Biochemist: How does a nanobody grip a site that mixes a strand carrying both charges with helices bearing greasy side chains? The target is an archaeal DUF4258 domain-containing protein.

Target sequence: MVYFTDIRPTDHYLEEHAKDVPWAEVVEIILTTKDPRKKGNKFEIEKKGYYVLFEIKEKTLYVINAKRA

Starting nanobody: QVQLVETGGGLVQPGGSLRLSCTASGFLVDADMMNWVRQAPGKGLEWLSGIDGDGNYIYYADSVKGRFTISRDNAKNTLYLQMNSLQPDDTAVYFCARLHLVKPVVYRLYWGQGTQVTVSS

Structure prediction before any mutation:
């Protein structure tokens, strides 16, 4: 995993996805995944029945999407 | 500035044990999830274990489950990692990391400097 110092949702995530998956579970999934799958300039994880999509810019991890898979 | 200091690393034989400590200075950590992460030579970061602020939820990566035990002593602002049955593949720099909620949905990770663990004959 690339080094980062902040985890935050995008505005899209807050408006569209925040009710679908508990935020603490999203953060745990991100922290506990060794090698997320690269998808262009983004990363995706399928774990514990969830799908999470994020990107890292300037050491901030932005969560774009999280949903039950 | 948040400061985390890891201690307890060193050289140990295969099958041996070590106990790592991470002491936080200048702040209270009793609300924050605390984590152990390692970096083996030439590898990326591998998250190992986490414990929430009141100790109700404890998490382990599959690679260390059953061999490593995380604990915390909030009165001493100290996080522990008991490592048993160590093998050469456990050789790495071990970091503690504090996960702090800086805004309602924004987390910040504060990292220690790391302590070297070497498992070799």
């Amino acid at each position: 995993m690339v080094y980062f110092t902040d985890i935050r949702p995008t505005d899209h995530y807050l408006e569209e996805h925040a009710k679908d998956v508990p935020w603490a579970e999203v953060v745990e999934i991100i922290l506990t995944t060794k090698d997320p799958r690269k998808k262009g300039n983004k990363f995706e994880i399928e774990k514990k029945g969830y799908y999470v999509l994020f990107e890292i810019k300037e050491k901030t991890l932005y969560v774009i999407n999280a949903k039950r898979a | 500035q948040v400061q985390l200091v890891e201690t307890g690393g060193g050289l140990v034989q295969p099958g041996g044990s070590l106990r790592l400590s991470c002491t936080a200075s200048g702040f209270l950590v009793d609300a924050d999830m605390m984590n152990w992460v390692r970096q083996a030579p030439g590898k990326g970061l591998e998250w190992l274990s986490g414990i929430d602020g009141d100790g109700n939820y404890i998490y382990y990566a599959d690679s260390v489950k059953g061999r490593f035990t995380i604990s915390r002593d909030n009165a001493k602002n100290t996080l522990y990692l008991q490592m048993n049955s160590l093998q050469p593949d456990d050789t790495a720099v071990y970091f503690c990391a504090r996960l702090h909620l800086v805004k309602p949905v924004v987390y910040r990770l504060y990292w220690g400097q790391g302590t070297q663990v070497t498992v070799s004959s």

Structural biologist: It has to bury nonpolar surface without leaving polar groups short of partners. All the structures and outcomes here are computed predictions, not measurements, and real binding may differ. Numbering is sequential along each chain, with no antibody scheme. Each round edits the reference, meaning the best nanobody so far.

Biochemist: The first round pairs Tyr59Phe in CDR2 with Tyr107Arg in CDR3. What happens?

Structural biologist: The modelled interaction gets much weaker. In the reference, Tyr59 only grazes target Glu28, while Tyr107 makes a backbone hydrogen bond with target Ile7 and rests against Trp23 and Val27. The variant has no reliable pose. A charge may suit that nonpolar patch poorly, but the edits aren't separated.

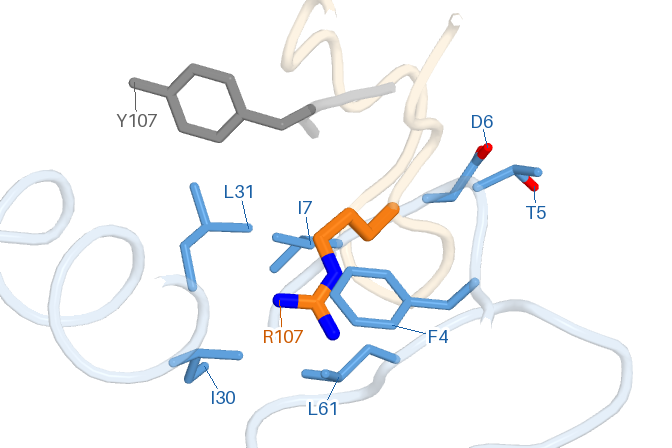
Tyr107Arg overlaid on the reference pose near target Ile7 and Leu31, with the old side chain gray, the new one orange and target residues blue. Each close-up shows one of several predicted models, with close polar atoms joined by dashes; the text follows the consensus of the predictions, so the two can differ.

Biochemist: What about Leu109His, further along CDR3?

Structural biologist: It greatly weakens the modelled interaction. Leu109 lies against target Phe4 and Thr5 and pairs its backbone with Thr5. The histidine variant can't be placed with confidence, which suggests that a polar ring is a poor substitute here.

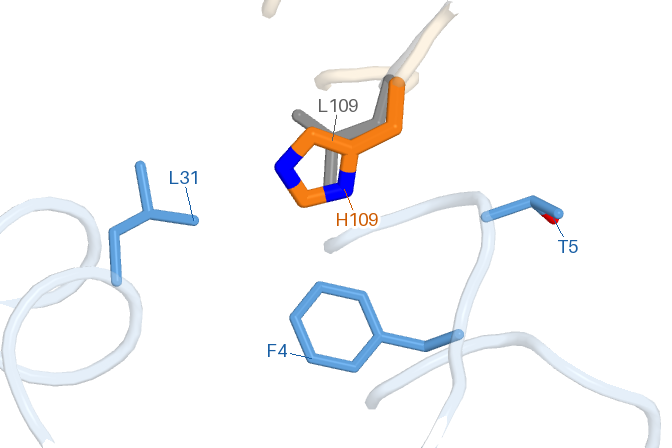
Leu109His beside target Phe4, Thr5 and Leu31.

Biochemist: And Val105Pro with Leu109Phe?

Structural biologist: The modelled interaction gets weaker. Val105, in CDR3, touches target Pro9 and Trp23, and its backbone hydrogen-bonds to Trp23. Proline could distort that backbone, or phenylalanine could crowd the space by target Phe4. The new pose is too uncertain to say.

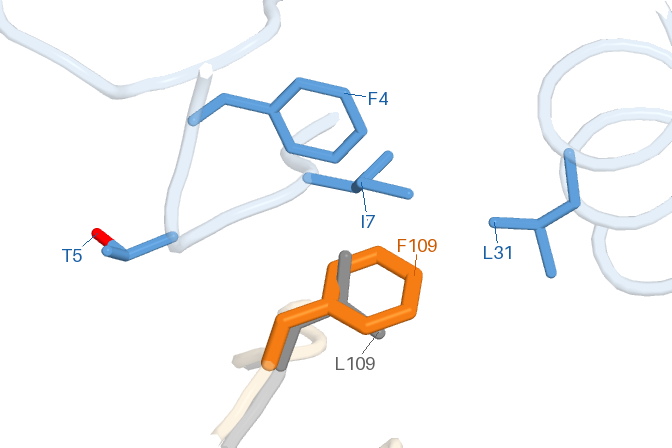
Leu109Phe near target Phe4, Thr5, Ile7 and Leu31.

Biochemist: How does Tyr107Ala with Leu109Asn fare?

Structural biologist: That gives a far weaker modelled interaction, with no dependable pose. Alanine removes the ring that meets target Trp23 and Val27, and asparagine puts an amide where leucine meets target Phe4. Either loss of nonpolar surface could matter.

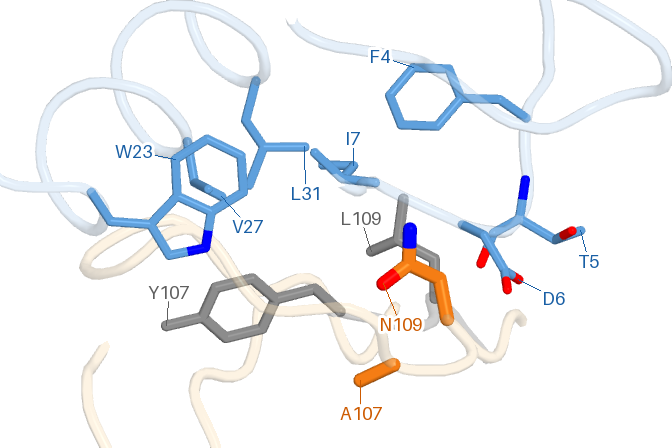
Tyr107Ala and Leu109Asn overlaid on the reference pose, near target Phe4, Trp23 and Val27.

Biochemist: Suppose Tyr107Arg comes with Leu109Phe.

Structural biologist: Again the modelled interaction weakens sharply, and the nanobody's position is unresolved. Both altered residues normally pair with the target backbone, at Ile7 and Thr5, so ill-fitting side chains might disrupt those hydrogen bonds too.

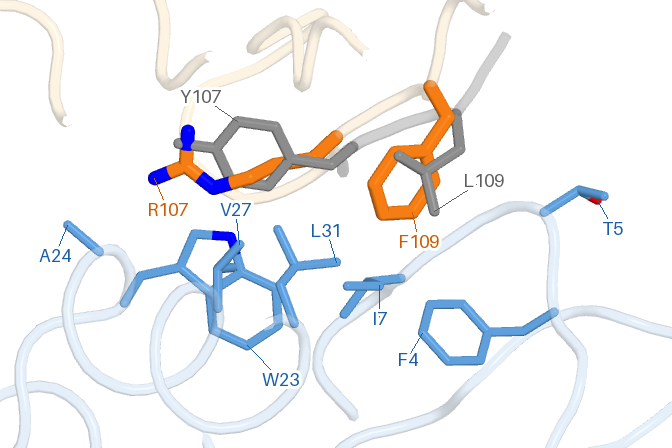
Leu109Phe and Tyr107Arg with target Phe4, Ile7, Trp23 and Val27.

Biochemist: What do Tyr107Phe and Leu109Asp do?

Structural biologist: They leave the modelled interaction much weaker, without a trustworthy pose. Phenylalanine keeps the ring, so I suspect the aspartate, whose charge would be costly to bury beside target Phe4. This round can't clear the phenylalanine, though.

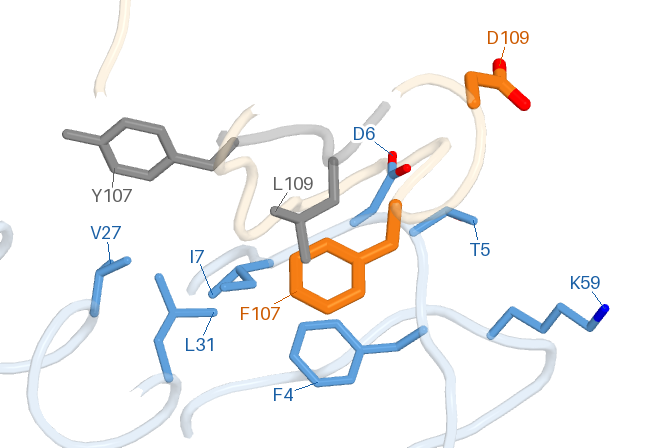
Tyr107Phe and Leu109Asp superposed on the reference pose, near target Phe4, Ile7 and Val27.

Biochemist: And Leu109Ser alone?

Structural biologist: The modelled interaction becomes far weaker, and no clear pose emerges. Serine could in principle keep the backbone bond to target Thr5, so leucine's hydrocarbon against Phe4 seems important in itself.

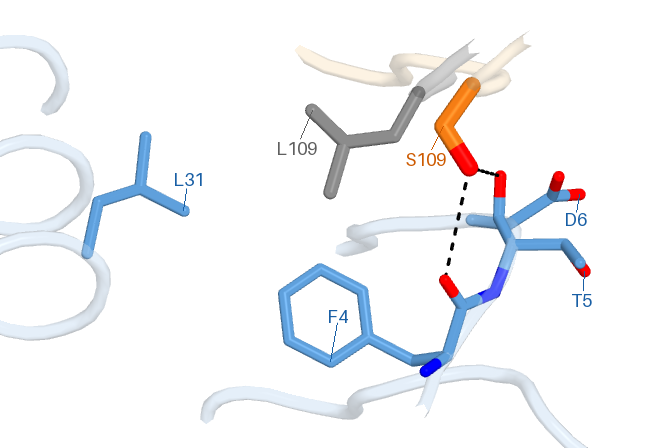
Leu109Ser next to target Phe4, Thr5, Asp6 and Leu31.

Biochemist: What does Val106Ile do in CDR3?

Structural biologist: The modelled interaction is essentially unchanged. Both side chains lean on target Arg8, and the extra carbon finds no new partner. The starting design remains the reference.

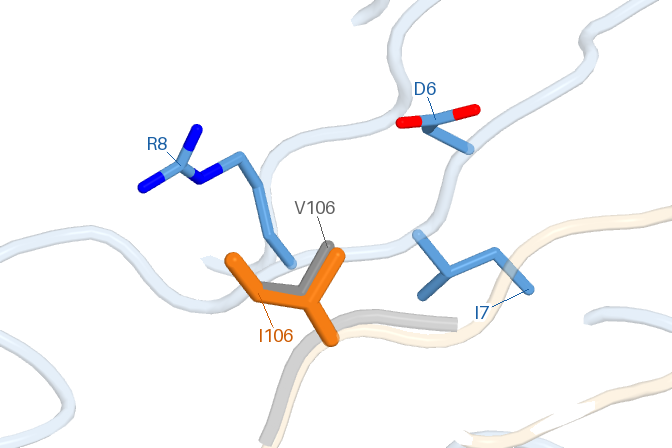
Val106Ile alongside target Asp6, Ile7 and Arg8.

Biochemist: And Arg108Tyr, in the same loop?

Structural biologist: A much weaker modelled interaction results. Arg108 lies against target Asp6 and forms a salt bridge with it. Neutral tyrosine can't replace that charge pairing, which is the likely cause, although the variant's own contacts are uncertain.

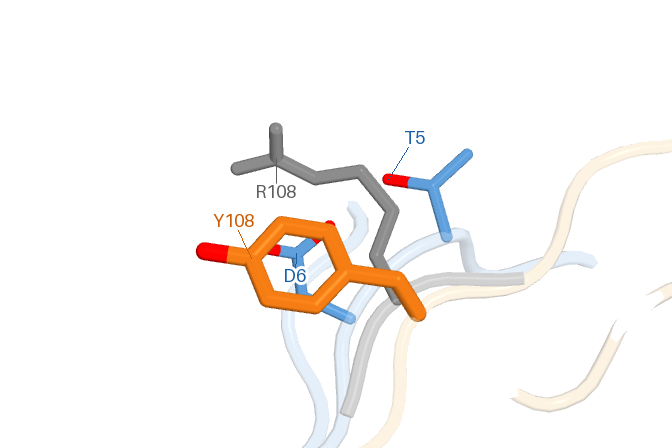
Arg108Tyr overlaid on the reference pose, by target Thr5 and Asp6.

Biochemist: What comes of Tyr59Leu with Leu109Val?

Structural biologist: The modelled interaction gets stronger, and this becomes the reference. Leu59 settles against target Glu28, which tyrosine hardly reaches. Val109 keeps the contacts with target Phe4 and Thr5, including the backbone bond, and adds Ile7. Meanwhile binder Tyr107 loses touch with target Trp23. Closer packing at either edited position could explain the gain.

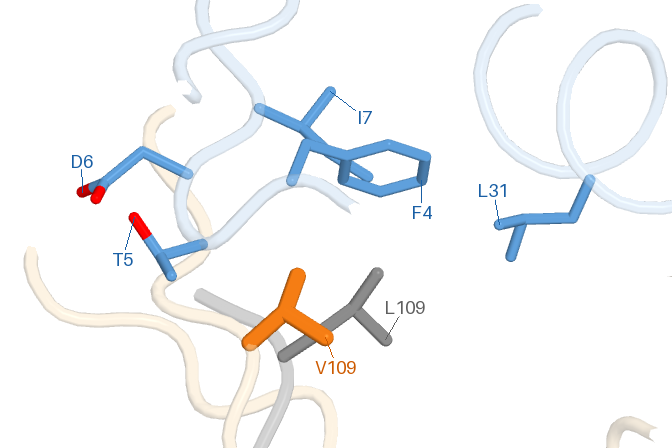
Leu109Val among target Phe4, Thr5, Ile7 and Leu31.

Biochemist: From there, what about Leu99Val and Tyr107Pro, both in CDR3?

Structural biologist: The modelled interaction is far weaker, and the pose is in doubt. Leu99 touches target Leu31, which the shorter valine may miss. Proline lacks both the aromatic ring that meets target Val27 and a backbone NH, so it may also spoil the pairing with Ile7.

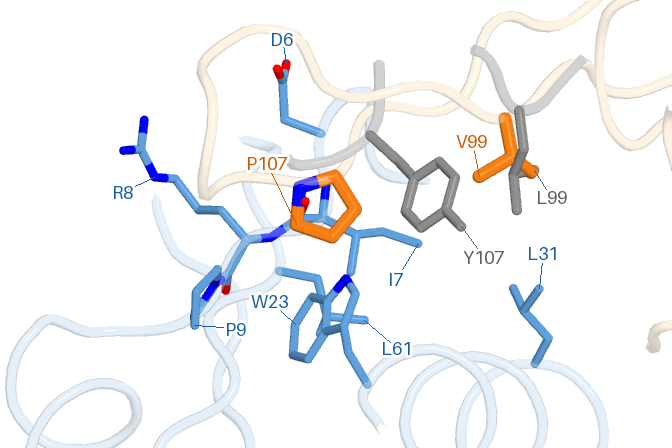
Tyr107Pro and Leu99Val superposed on the reference pose, near target Ile7, Trp23 and Leu31.

Biochemist: And Arg108Phe with Val109Ser?

Structural biologist: Together they weaken the modelled interaction greatly, leaving no credible pose. The charge that pairs with target Asp6 goes, as does the nonpolar side chain against Phe4 and Ile7. Both losses echo earlier single edits.

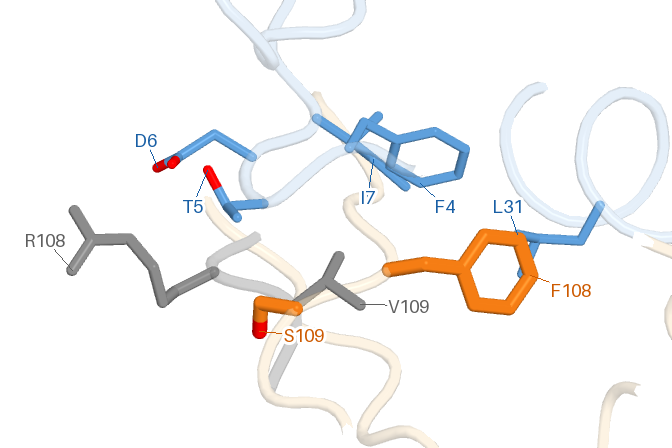
Arg108Phe and Val109Ser overlaid on the reference pose, by target Phe4, Asp6 and Ile7.

Biochemist: What does Tyr107Arg do by itself?

Structural biologist: It is enough to make the modelled interaction much weaker. Tyrosine here covers target Val27 while its backbone pairs with Ile7. The variant can't be positioned reliably, but I infer that a flexible, charged chain can't stand in for the ring on this greasy surface.

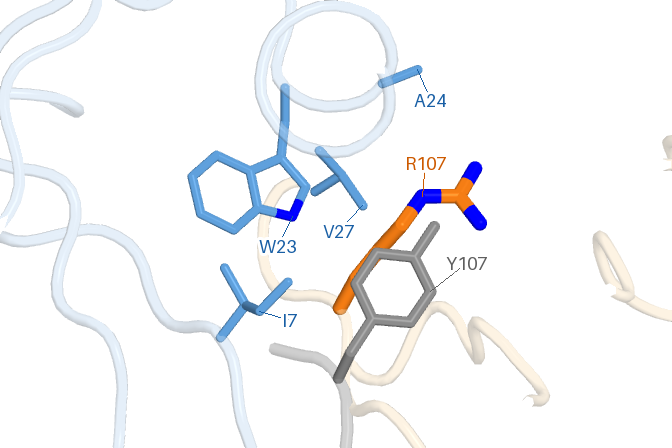
Tyr107Arg with target Ile7, Trp23, Ala24 and Val27.

Biochemist: How about Val105Tyr?

Structural biologist: This strengthens the modelled interaction and is carried forward. Tyrosine keeps valine's contacts with target Pro9 and Trp23, including the hydrogen bond from its backbone, and also reaches Leu14 and Ala18. The ring appears to cover nonpolar surface that valine is too short to use.

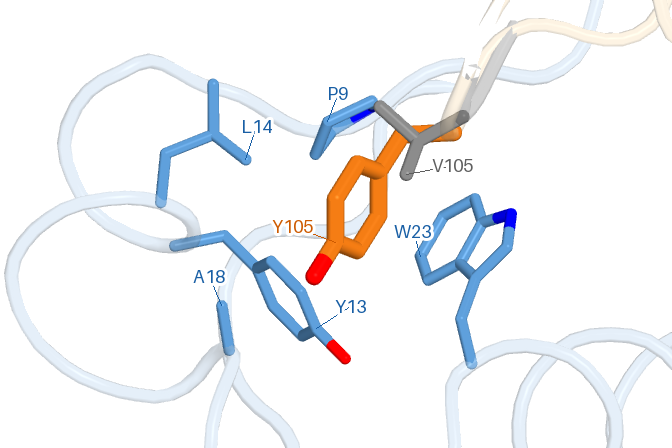
Val105Tyr among target Pro9, Tyr13, Leu14, Ala18 and Trp23.

Biochemist: Then Tyr105Val together with Val109Ser?

Structural biologist: The modelled interaction comes out far weaker, with no settled pose. Valine presumably gives up the reach to target Leu14 and Ala18, while serine removes hydrocarbon beside Phe4 and Ile7. Earlier rounds suggest that both contribute.

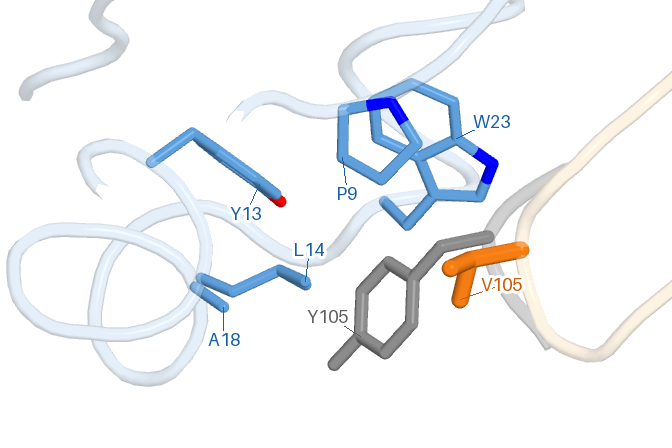
Tyr105Val near target Pro9, Leu14, Ala18 and Trp23.

Biochemist: And Tyr105Asn?

Structural biologist: It makes the modelled interaction weaker. Asparagine still touches target Pro9 and Trp23, but loses Leu14, Ala18 and the hydrogen bond to Trp23. A short polar side chain seems to leave this patch underfilled, so Tyr105 stays.

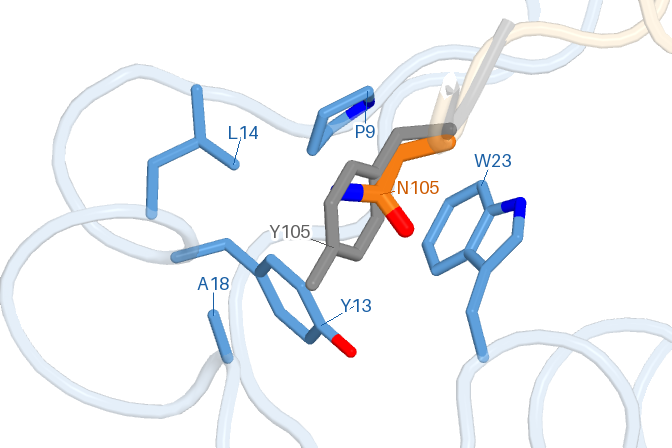
Tyr105Asn beside target Pro9, Leu14, Ala18 and Trp23.

Biochemist: What follows from Val106Tyr with Val109Leu?

Structural biologist: A stronger modelled interaction, so both edits enter the reference. Tyr106 trades valine's contact with target Arg8 for contact and a hydrogen bond with Asp6. Leu109 keeps target Phe4 and Thr5 but loses Ile7. Elsewhere, target Met1 gains a contact with binder Val37 and a backbone bond with binder Leu45, and binder Leu99 meets target Val27.

In exchange, binder Tyr105 loses its hydrogen bond to target Trp23, and binder Arg108 no longer presses against target Asp6, though their salt bridge remains. The new bond from Tyr106 is a plausible contributor, but neither edit is isolated.

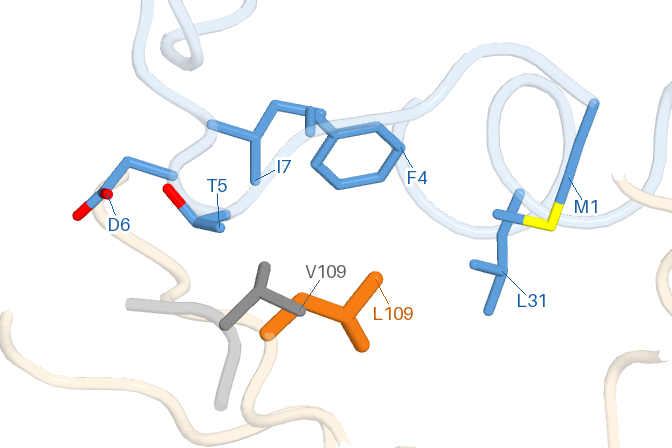
Val109Leu with target Met1, Phe4, Thr5 and Ile7.

Biochemist: What about Asn35Leu in CDR1, with Tyr106Ile?

Structural biologist: The modelled interaction weakens. Position 35 only brushes target Leu31 either way. Ile106 turns to target Arg8, giving up the hydrogen bond to Asp6. Binder Val37 loses target Met1, target Ile7 swaps its packing partner from binder Tyr107 to Leu109, and binder Glu46 meets target Lys34. Binder Lys103 also moves away from the like charge of target Arg8. The lost hydrogen bond may outweigh that relief, but too much changes to be sure.

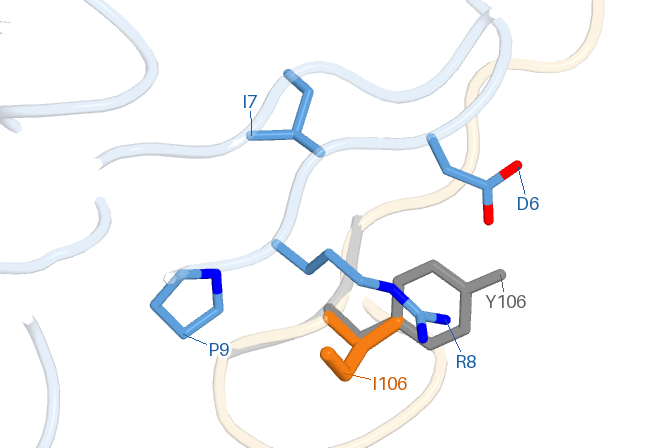
Tyr106Ile alongside target Asp6, Ile7, Arg8 and Pro9.

Biochemist: And Leu99Phe with Tyr107Leu?

Structural biologist: The modelled interaction gets much weaker, and the nanobody shifts. Tyr107 in this reference touches target Ile7, Trp23 and Val27, whereas leucine keeps only Ile7 and its backbone bond. Phe99 meets target Leu31 in place of Val27. The framework slides toward target Phe4 and Lys34, losing contacts with Met1 and Tyr3. Backbone pairing apparently can't hold the original arrangement alone, though either edit could drive the shift.

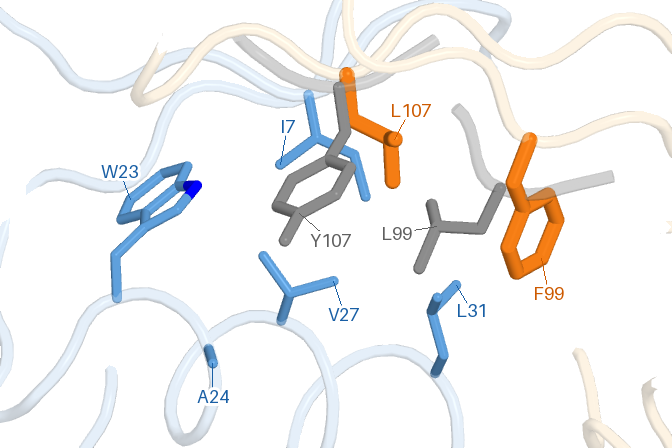
Tyr107Leu and Leu99Phe near target Ile7, Trp23, Val27 and Leu31.

Biochemist: Which design ranks highest overall?

Structural biologist: The one carrying Tyr59Leu, Val105Tyr and Val106Tyr, with position 109 back at leucine. Its modelled interaction is much stronger than the starting design's, and its interface is predicted with confidence.

Its sequence: QVQLVETGGGLVQPGGSLRLSCTASGFLVDADMMNWVRQAPGKGLEWLSGIDGDGNYILYADSVKGRFTISRDNAKNTLYLQMNSLQPDDTAVYFCARLHLVKPYYYRLYWGQGTQVTVSS

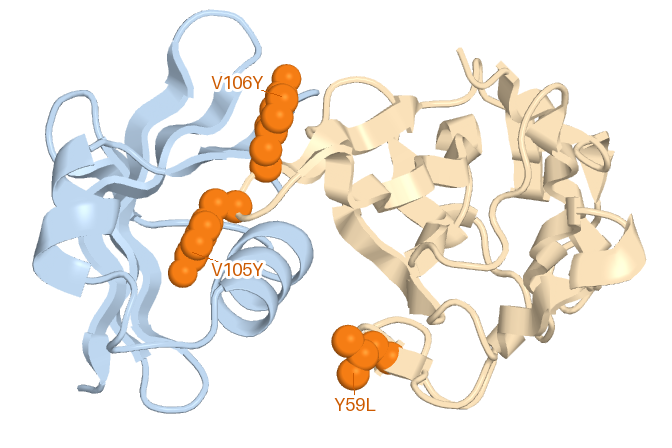
The whole final complex, with the target pale blue, the binder pale orange and side chains that differ from the start as orange spheres.

Biochemist: So what does this target want from a binder?

Structural biologist: The predictions favor a CDR3 that pairs its backbone with target Thr5 and Ile7 and matches the chemistry on either side. For the nonpolar surface, they favor tyrosine at 105 reaching target Leu14 and Ala18, tyrosine at 107 over target Trp23 and Val27, and leucine or valine at 109 against target Phe4. For target Asp6, they favor arginine at 108 and, less certainly, a hydrogen-bonding tyrosine at 106.

Around that core, binder Tyr57 and Leu59 meet target Glu28, framework Trp47 covers target Leu31 and Thr32, and framework Val37, Leu45 and Trp111 hold the target's N-terminus, though none is tested alone. The predictions disfavor polar side chains at 109, arginine at 107, a small residue at 105 and an aromatic replacement for Arg108. Paired edits also advise caution with other substitutes for Tyr107, with phenylalanine or aspartate at 109, and with proline at 105 or 107.